Mutating a minibinder against a DUF1934 domain-containing protein

The starting design is a 71-residue, three-helix minibinder that lies against strands and loops of its target, a DUF1934 domain-containing protein from a Eubacteriaceae bacterium. The structures are computed, so every effect on binding is a prediction rather than a measurement.

Target: MNSMHEKKQSDNNVFITIKGNMSQGVGDADVIEFSTEGKLEKLGESLYLTYEESKISGLEGTTTTIRLDEDAMSVMRIGNVNYTMNFAKGTKYFNKYETNYGPLNMGIMTNDIKVTFENNRLKGITLDYDMDINGSNIGNNVVDICVDGE

Starting design: NGVSEEEREELIREVIRIARKLIFMAIFKPNLEKRKKLIKKIKELMKEAGISEEEIEEFIEELLAIIEAFQ

Co-folded model of the target and the binder:
Amino acid sequence: MNSMHEKKQSDNNVFITIKGNMSQGVGDADVIEFSTEGKLEKLGESLYLTYEESKISGLEGTTTTIRLDEDAMSVMRIGNVNYTMNFAKGTKYFNKYETNYGPLNMGIMTNDIKVTFENNRLKGITLDYDMDINGSNIGNNVVDICVDGE
Amino acid sequence: NGVSEEEREELIREVIRIARKLIFMAIFKPNLEKRKKLIKKIKELMKEAGISEEEIEEFIEELLAIIEAFQ
């Protein structure tokens, strides 16, 4: 018996659009965009955007979750992989992964996280970060996540 | 090496651009068919740039290790 009432219907369904703008510092920028259906839920002070992976991704049965806190965001996958990618405004994180080719040290410097609301509901997230891999600078990414109600 | 220095530099820039697309996809939304196509394109570009087959395979192995860190 959940202590929650029965307002768990489909009103938390959302359409999620994620757009990456990947700059190389010389005026050329590359853009990639995808959309998926998902869910938006609030638990405590945290917001969760959740979408299912499919056979197309090779991660069928895996859920991808974007957790949003004040000035912080995480991308998580639960299933075959127990990884979290952390972003926190003004902070550089190092994420270490074991791979078949040795350890991988991935550095993420989060320059900014901006969150927008419409009618007190999450509307968008803009994430600005720099990435390096084993000390080598990969470049700057600006990611826009747009959330539309159904 | 049948290409100019300028052409080689442009080919390498495009390889890096595609590699960054692959990493972005791995973080946010993986796609096996797009990955396969983009890796094939990287190999073609590196071959056109005069990079040895051994160096190409090494680069692809390292790139896949990065991508698979999210799996």

The binder's first helix lays Arg20 and Phe24 against the target's strands, and the following loop brings Phe28 to the target's Ile18, Phe34, Val75 and Val143. Binder Leu32 opens the second helix with a backbone hydrogen bond to target Ile56, while the third helix lies near target Thr99, Tyr101 and Leu104.

Trial 1. There is reason to expect that glycine in place of Arg20, tryptophan in place of Phe24 and isoleucine in place of Phe28 make binding much weaker. Glycine loses arginine's hydrogen bonds, tryptophan leaves the target's Phe34 and Val143, and isoleucine gives up Phe28's hydrophobic contacts. Any of these could contribute, and the starting design stays.

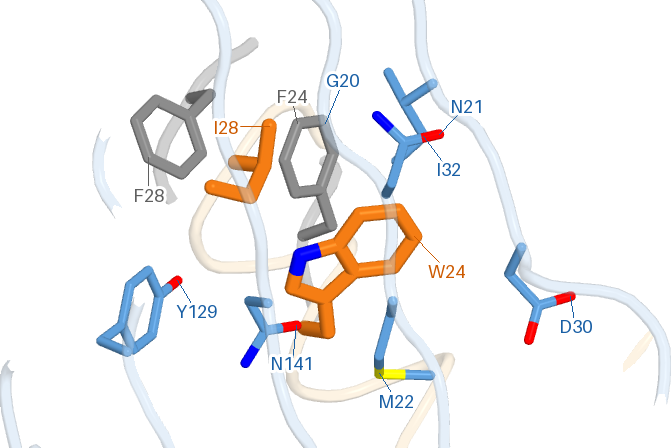
Tryptophan at 24 and isoleucine at 28 near target Met22, Ile32 and Asn141, with old side chains gray, new ones orange and target residues blue. Only one of the repeated predictions is pictured each time, with dashes for its possible hydrogen bonds; a bond that most other predictions lack is treated as absent in the text.

Trial 2. Carrying lysine in place of Arg20, the binder is probably no different in strength from the starting design, which is kept. Of arginine's network around target Ile138 to Asn141, only a hydrogen bond to the Asn140 backbone survives, so that network may matter less than it appears.

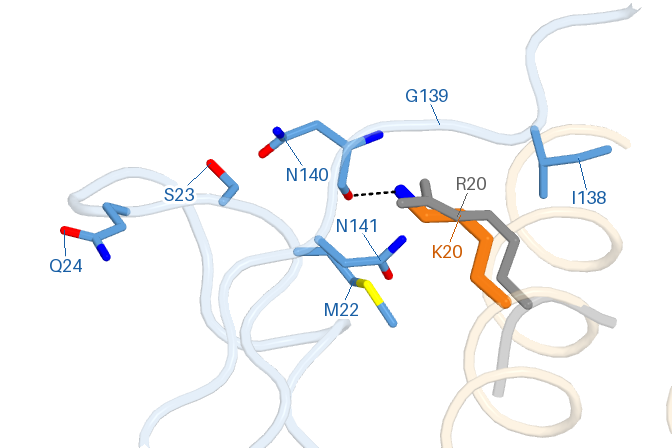
Lysine in place of Arg20, near target Ile138 to Asn141.

Trial 3. After glutamate in place of Arg20, tyrosine in place of Ala26 and glutamate in place of Leu32, the binder is predicted to hold on more loosely, and the mutations are dropped. Positions 26 and 32 keep their contacts, whereas Glu20 only touches target Gly139. Glutamate cannot donate hydrogen bonds to backbone carbonyls, making it a plausible but unproven cause.

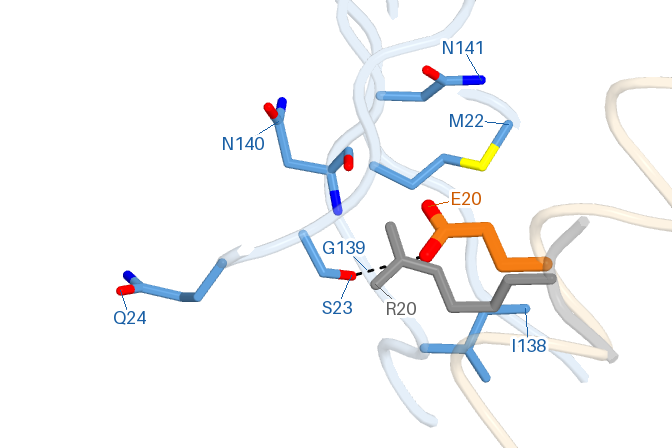
Glutamate in place of Arg20, near target Ile138 to Asn141.

Trial 4. With arginine in place of Phe28, predicted binding falls sharply. The variant cannot be placed reliably on the target and is discarded. Phenylalanine sits among hydrophobic side chains, where burying a charge is likely to be costly.

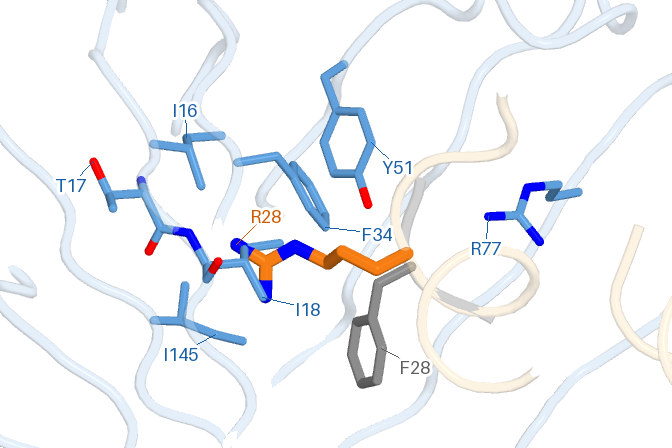
Arginine in place of Phe28, overlaid on the earlier pose near target Ile18, Phe34 and Tyr51.

Trial 5. The binder is modified with proline in place of Ala26, and its predicted affinity falls steeply, with no dependable pose to examine. Alanine's backbone hydrogen-bonds to target Arg77 at the end of the first helix, and proline probably distorts this turn. Alanine stays.

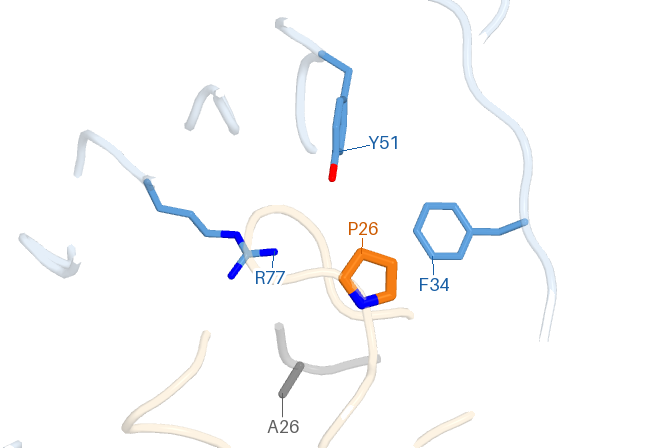
Proline in place of Ala26, overlaid on the earlier pose near target Phe34, Tyr51 and Arg77.

Trial 6. Tryptophan in place of Leu32 is expected to make binding neither stronger nor weaker, and is not kept. Contact with target Ser57 and Gly58 goes, but the backbone bond to Ile56 remains, suggesting that the main chain matters most here.

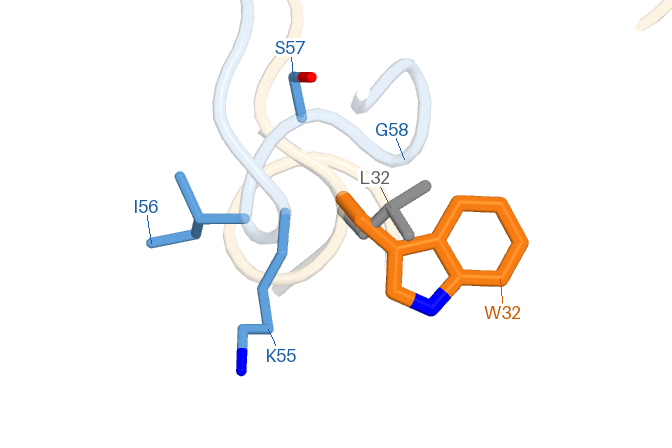
Tryptophan in place of Leu32, beside target Lys55 to Gly58.

Trial 7. Carrying glutamate in place of Asn31, glycine in place of Ala65 and tryptophan in place of Ala69, the binder probably binds much as before. Glu31 only grazes target Ser57, Gly65 loses Thr99, and Trp69 adds a hydrogen bond to Asn95 while keeping Tyr97. The effects may be small or may cancel, and none of the mutations is kept.

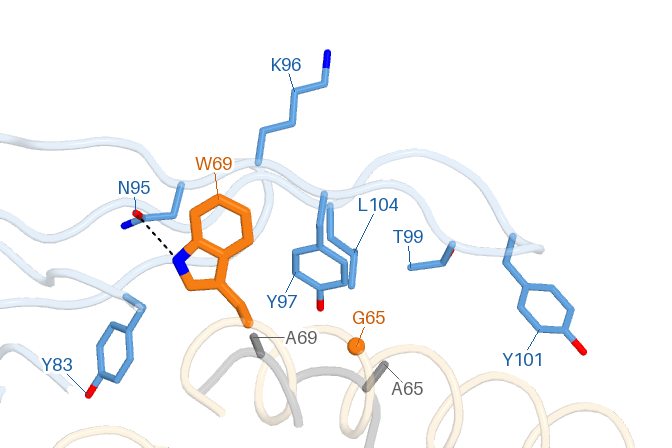
Tryptophan at 69 and glycine at 65, near target Asn95, Tyr97 and Thr99.

Trial 8. After arginine in place of Lys43, the modelled grip is about as tight as before. Neither side chain makes lasting contact with the target from this spot on the second helix, and the charge is unchanged. Lysine stays.

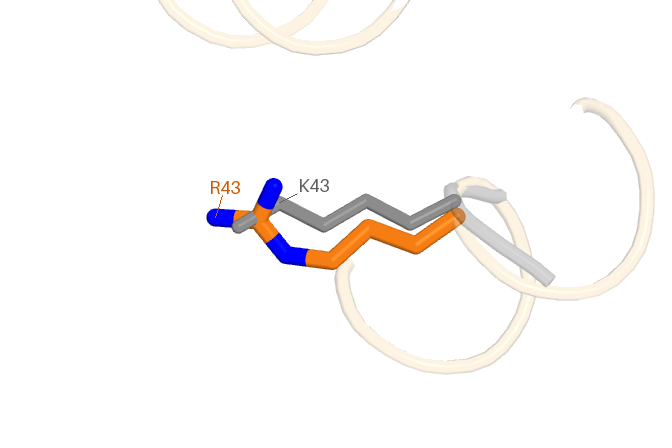
Arginine in place of Lys43, with no target residue close enough to draw.

Trial 9. With arginine in place of Glu62, predicted binding rises. Glutamate has no regular partner, but arginine reaches from the third helix to lie against target Tyr101 and Leu104 and hydrogen-bond to the Tyr101 backbone. This apparently outweighs the loss of binder Arg20's bond to target Asn141, and the variant becomes the best design so far.

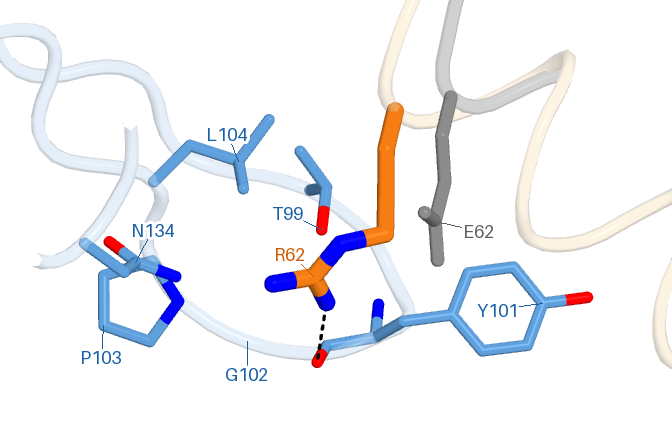
Arginine in place of Glu62, near target Tyr101 and Leu104.

Trial 10. The binder is modified with methionine in place of Phe28, and its predicted affinity falls. Methionine keeps target Val75 and Val143 and gains Phe87, but loses Ile18 and Phe34, while binder Arg20 sheds backbone partners. The ring seems to suit this pose better, so it stays.

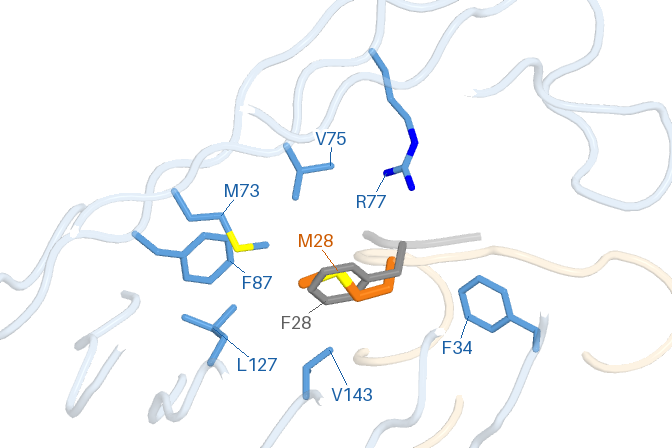
Methionine in place of Phe28, near target Phe34, Val75, Phe87 and Val143.

Trial 11. There is reason to expect that leucine in place of Phe24, asparagine in place of Lys29 and asparagine in place of Gln71 make binding stronger. The binder shifts, and Leu24 meets target Met131 and Gly139 to Asn141, leaving Phe34 behind. Asn29 trades a salt bridge with target Glu53 for hydrogen bonds to Asn141 and the Ile32 backbone, while Asn71 only brushes Leu59 and Val81. The credit cannot be divided, and all three are carried forward.

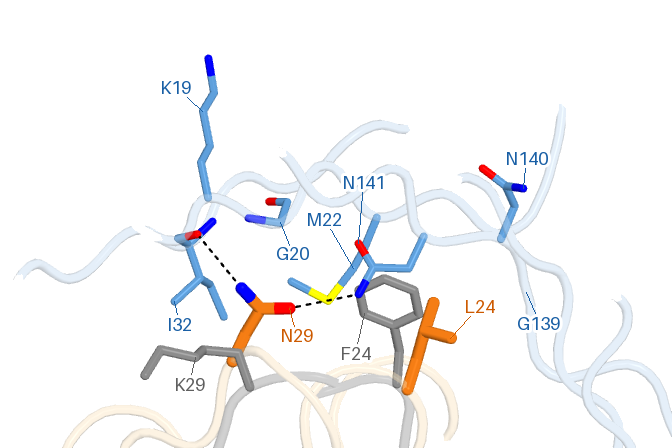
Leucine at 24 and asparagine at 29 near target Met22, Ile32 and Asn141, with the old binder overlaid on the new pose.

Trial 12. Carrying glutamate in place of Ile23, arginine in place of Leu32 and glutamine in place of Glu61, the binder is probably far weaker than the best design so far, which stands. Arg32 keeps leucine's contacts, but Gln61 loses the hydrogen bond to target Tyr101, and Glu23 loses Ile133 and puts a charge against Ile138. That mismatch is a likely contributor, though it is not tested alone.

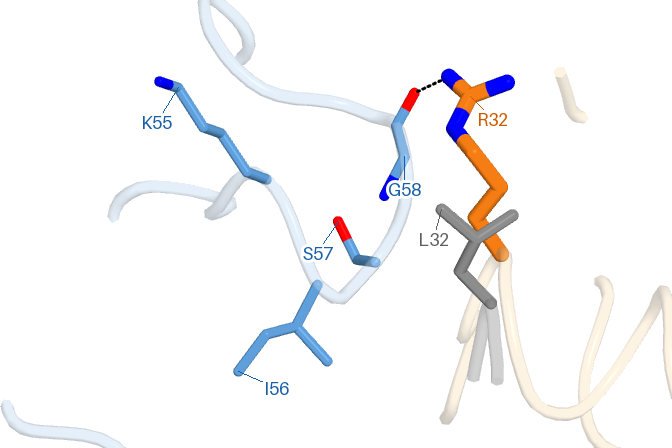
Arginine in place of Leu32, beside target Lys55 to Gly58.

Trial 13. After methionine in place of Phe28, now on the shifted design, the binder is predicted to hold on more tightly, and the mutation is kept. Both side chains touch target Met73, Val75, Phe87, Leu127, Tyr129 and Val143, so the partners alone do not explain the gain. These surroundings differ from those in trial 10, and a flexible side chain may fit them better.

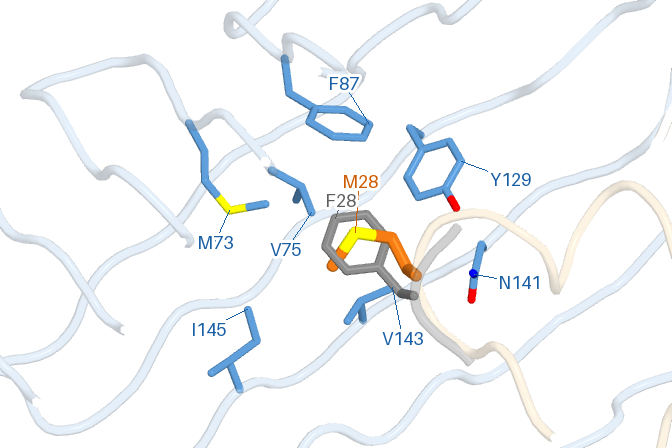
Methionine in place of Phe28, near target Met73, Val75, Phe87 and Tyr129.

Trial 14. With leucine in place of Asn31, predicted binding falls a long way. Asparagine only skims the target, but leucine settles against Gly58 and the binder moves, costing Ile23 its contact with target Ile133 and Leu24 its contacts with Asn140 and Asn141. Asparagine, which stays, may help shape the start of the second helix.

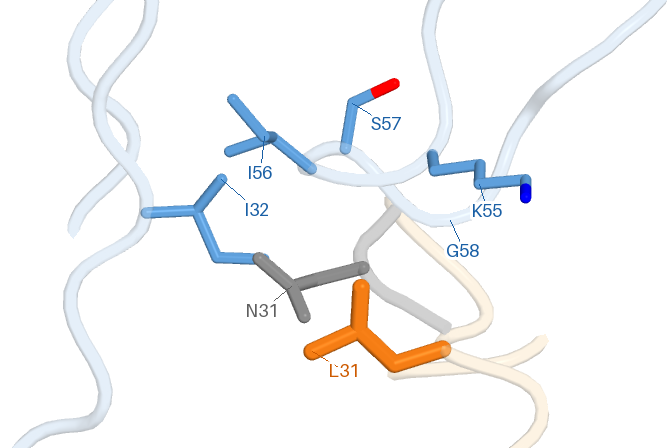
Leucine in place of Asn31, near target Ile56, Ser57 and Gly58.

Trial 15. The binder is modified with proline in place of Leu32, and its predicted affinity drops heavily. The backbone bond to target Ile56 disappears and the pose changes. Every other residue tried here preserves that bond, so proline's lack of an amide hydrogen is the likely cause. Leucine stays.

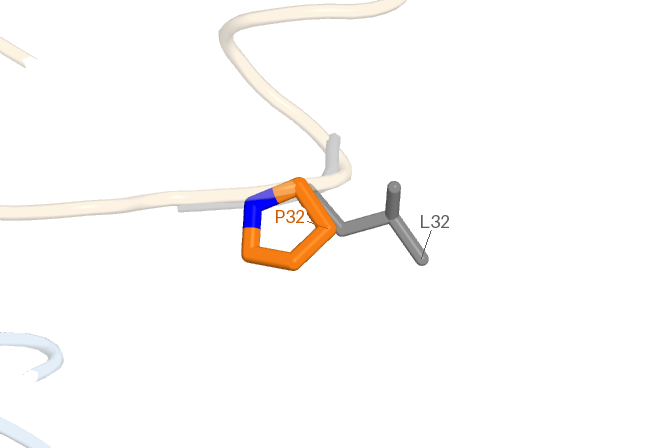
Proline in place of Leu32, with the old binder overlaid on the new pose and no target residue close enough to draw.

Trial 16. Phenylalanine in place of Lys34 is expected to leave binding about level, and is not kept. It still touches target Ile32 but loses the salt bridge to Asp30, which therefore seems dispensable.

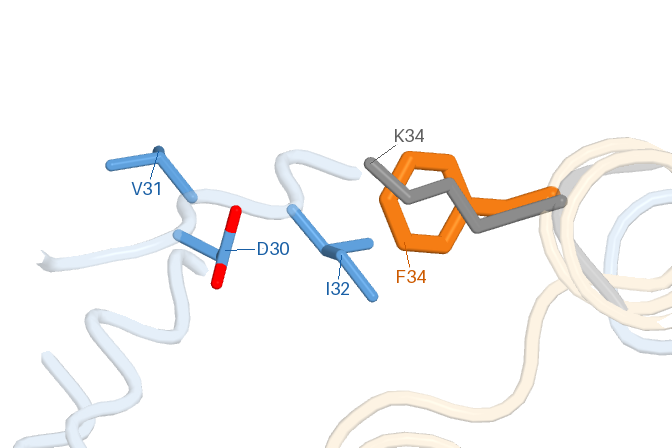
Phenylalanine in place of Lys34, near target Asp30, Val31 and Ile32.

The best design overall comes from trial 13 and carries Leu24, Met28, Asn29, Arg62 and Asn71. It is predicted to bind far more strongly than the starting design, with a confidently modelled interface.

Final design: NGVSEEEREELIREVIRIARKLILMAIMNPNLEKRKKLIKKIKELMKEAGISEEEIEEFIERLLAIIEAFN

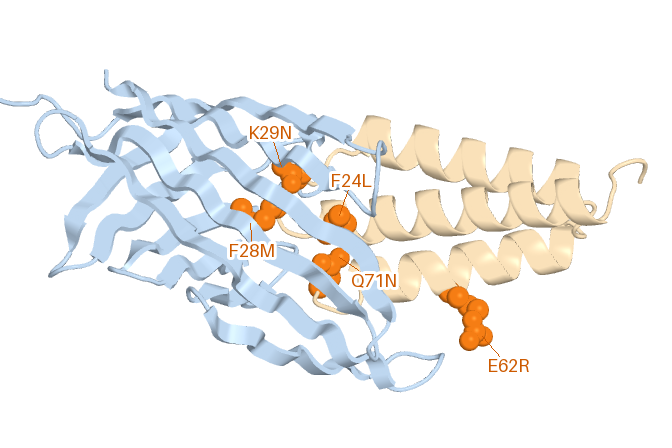
The final complex, with the target pale blue, the binder pale orange and the changed side chains as orange spheres.

The predictions favor a hydrophobic side chain at binder position 28, among the target's Val75, Val143 and their neighbors: phenylalanine in the original pose, methionine in the shifted one. That shifted pose comes with Leu24 and a hydrogen-bonding Asn29, although their separate contributions are unknown. Arginine at 62 is favored beside target Tyr101. More tentatively, position 23 should stay hydrophobic and position 20 positively charged. Position 32 appears to need its backbone bond to target Ile56 more than any particular side chain, and positions 34 and 43 tolerate the mutations tried. The predictions argue against arginine at 28, leucine at 31, and proline at 26 or 32.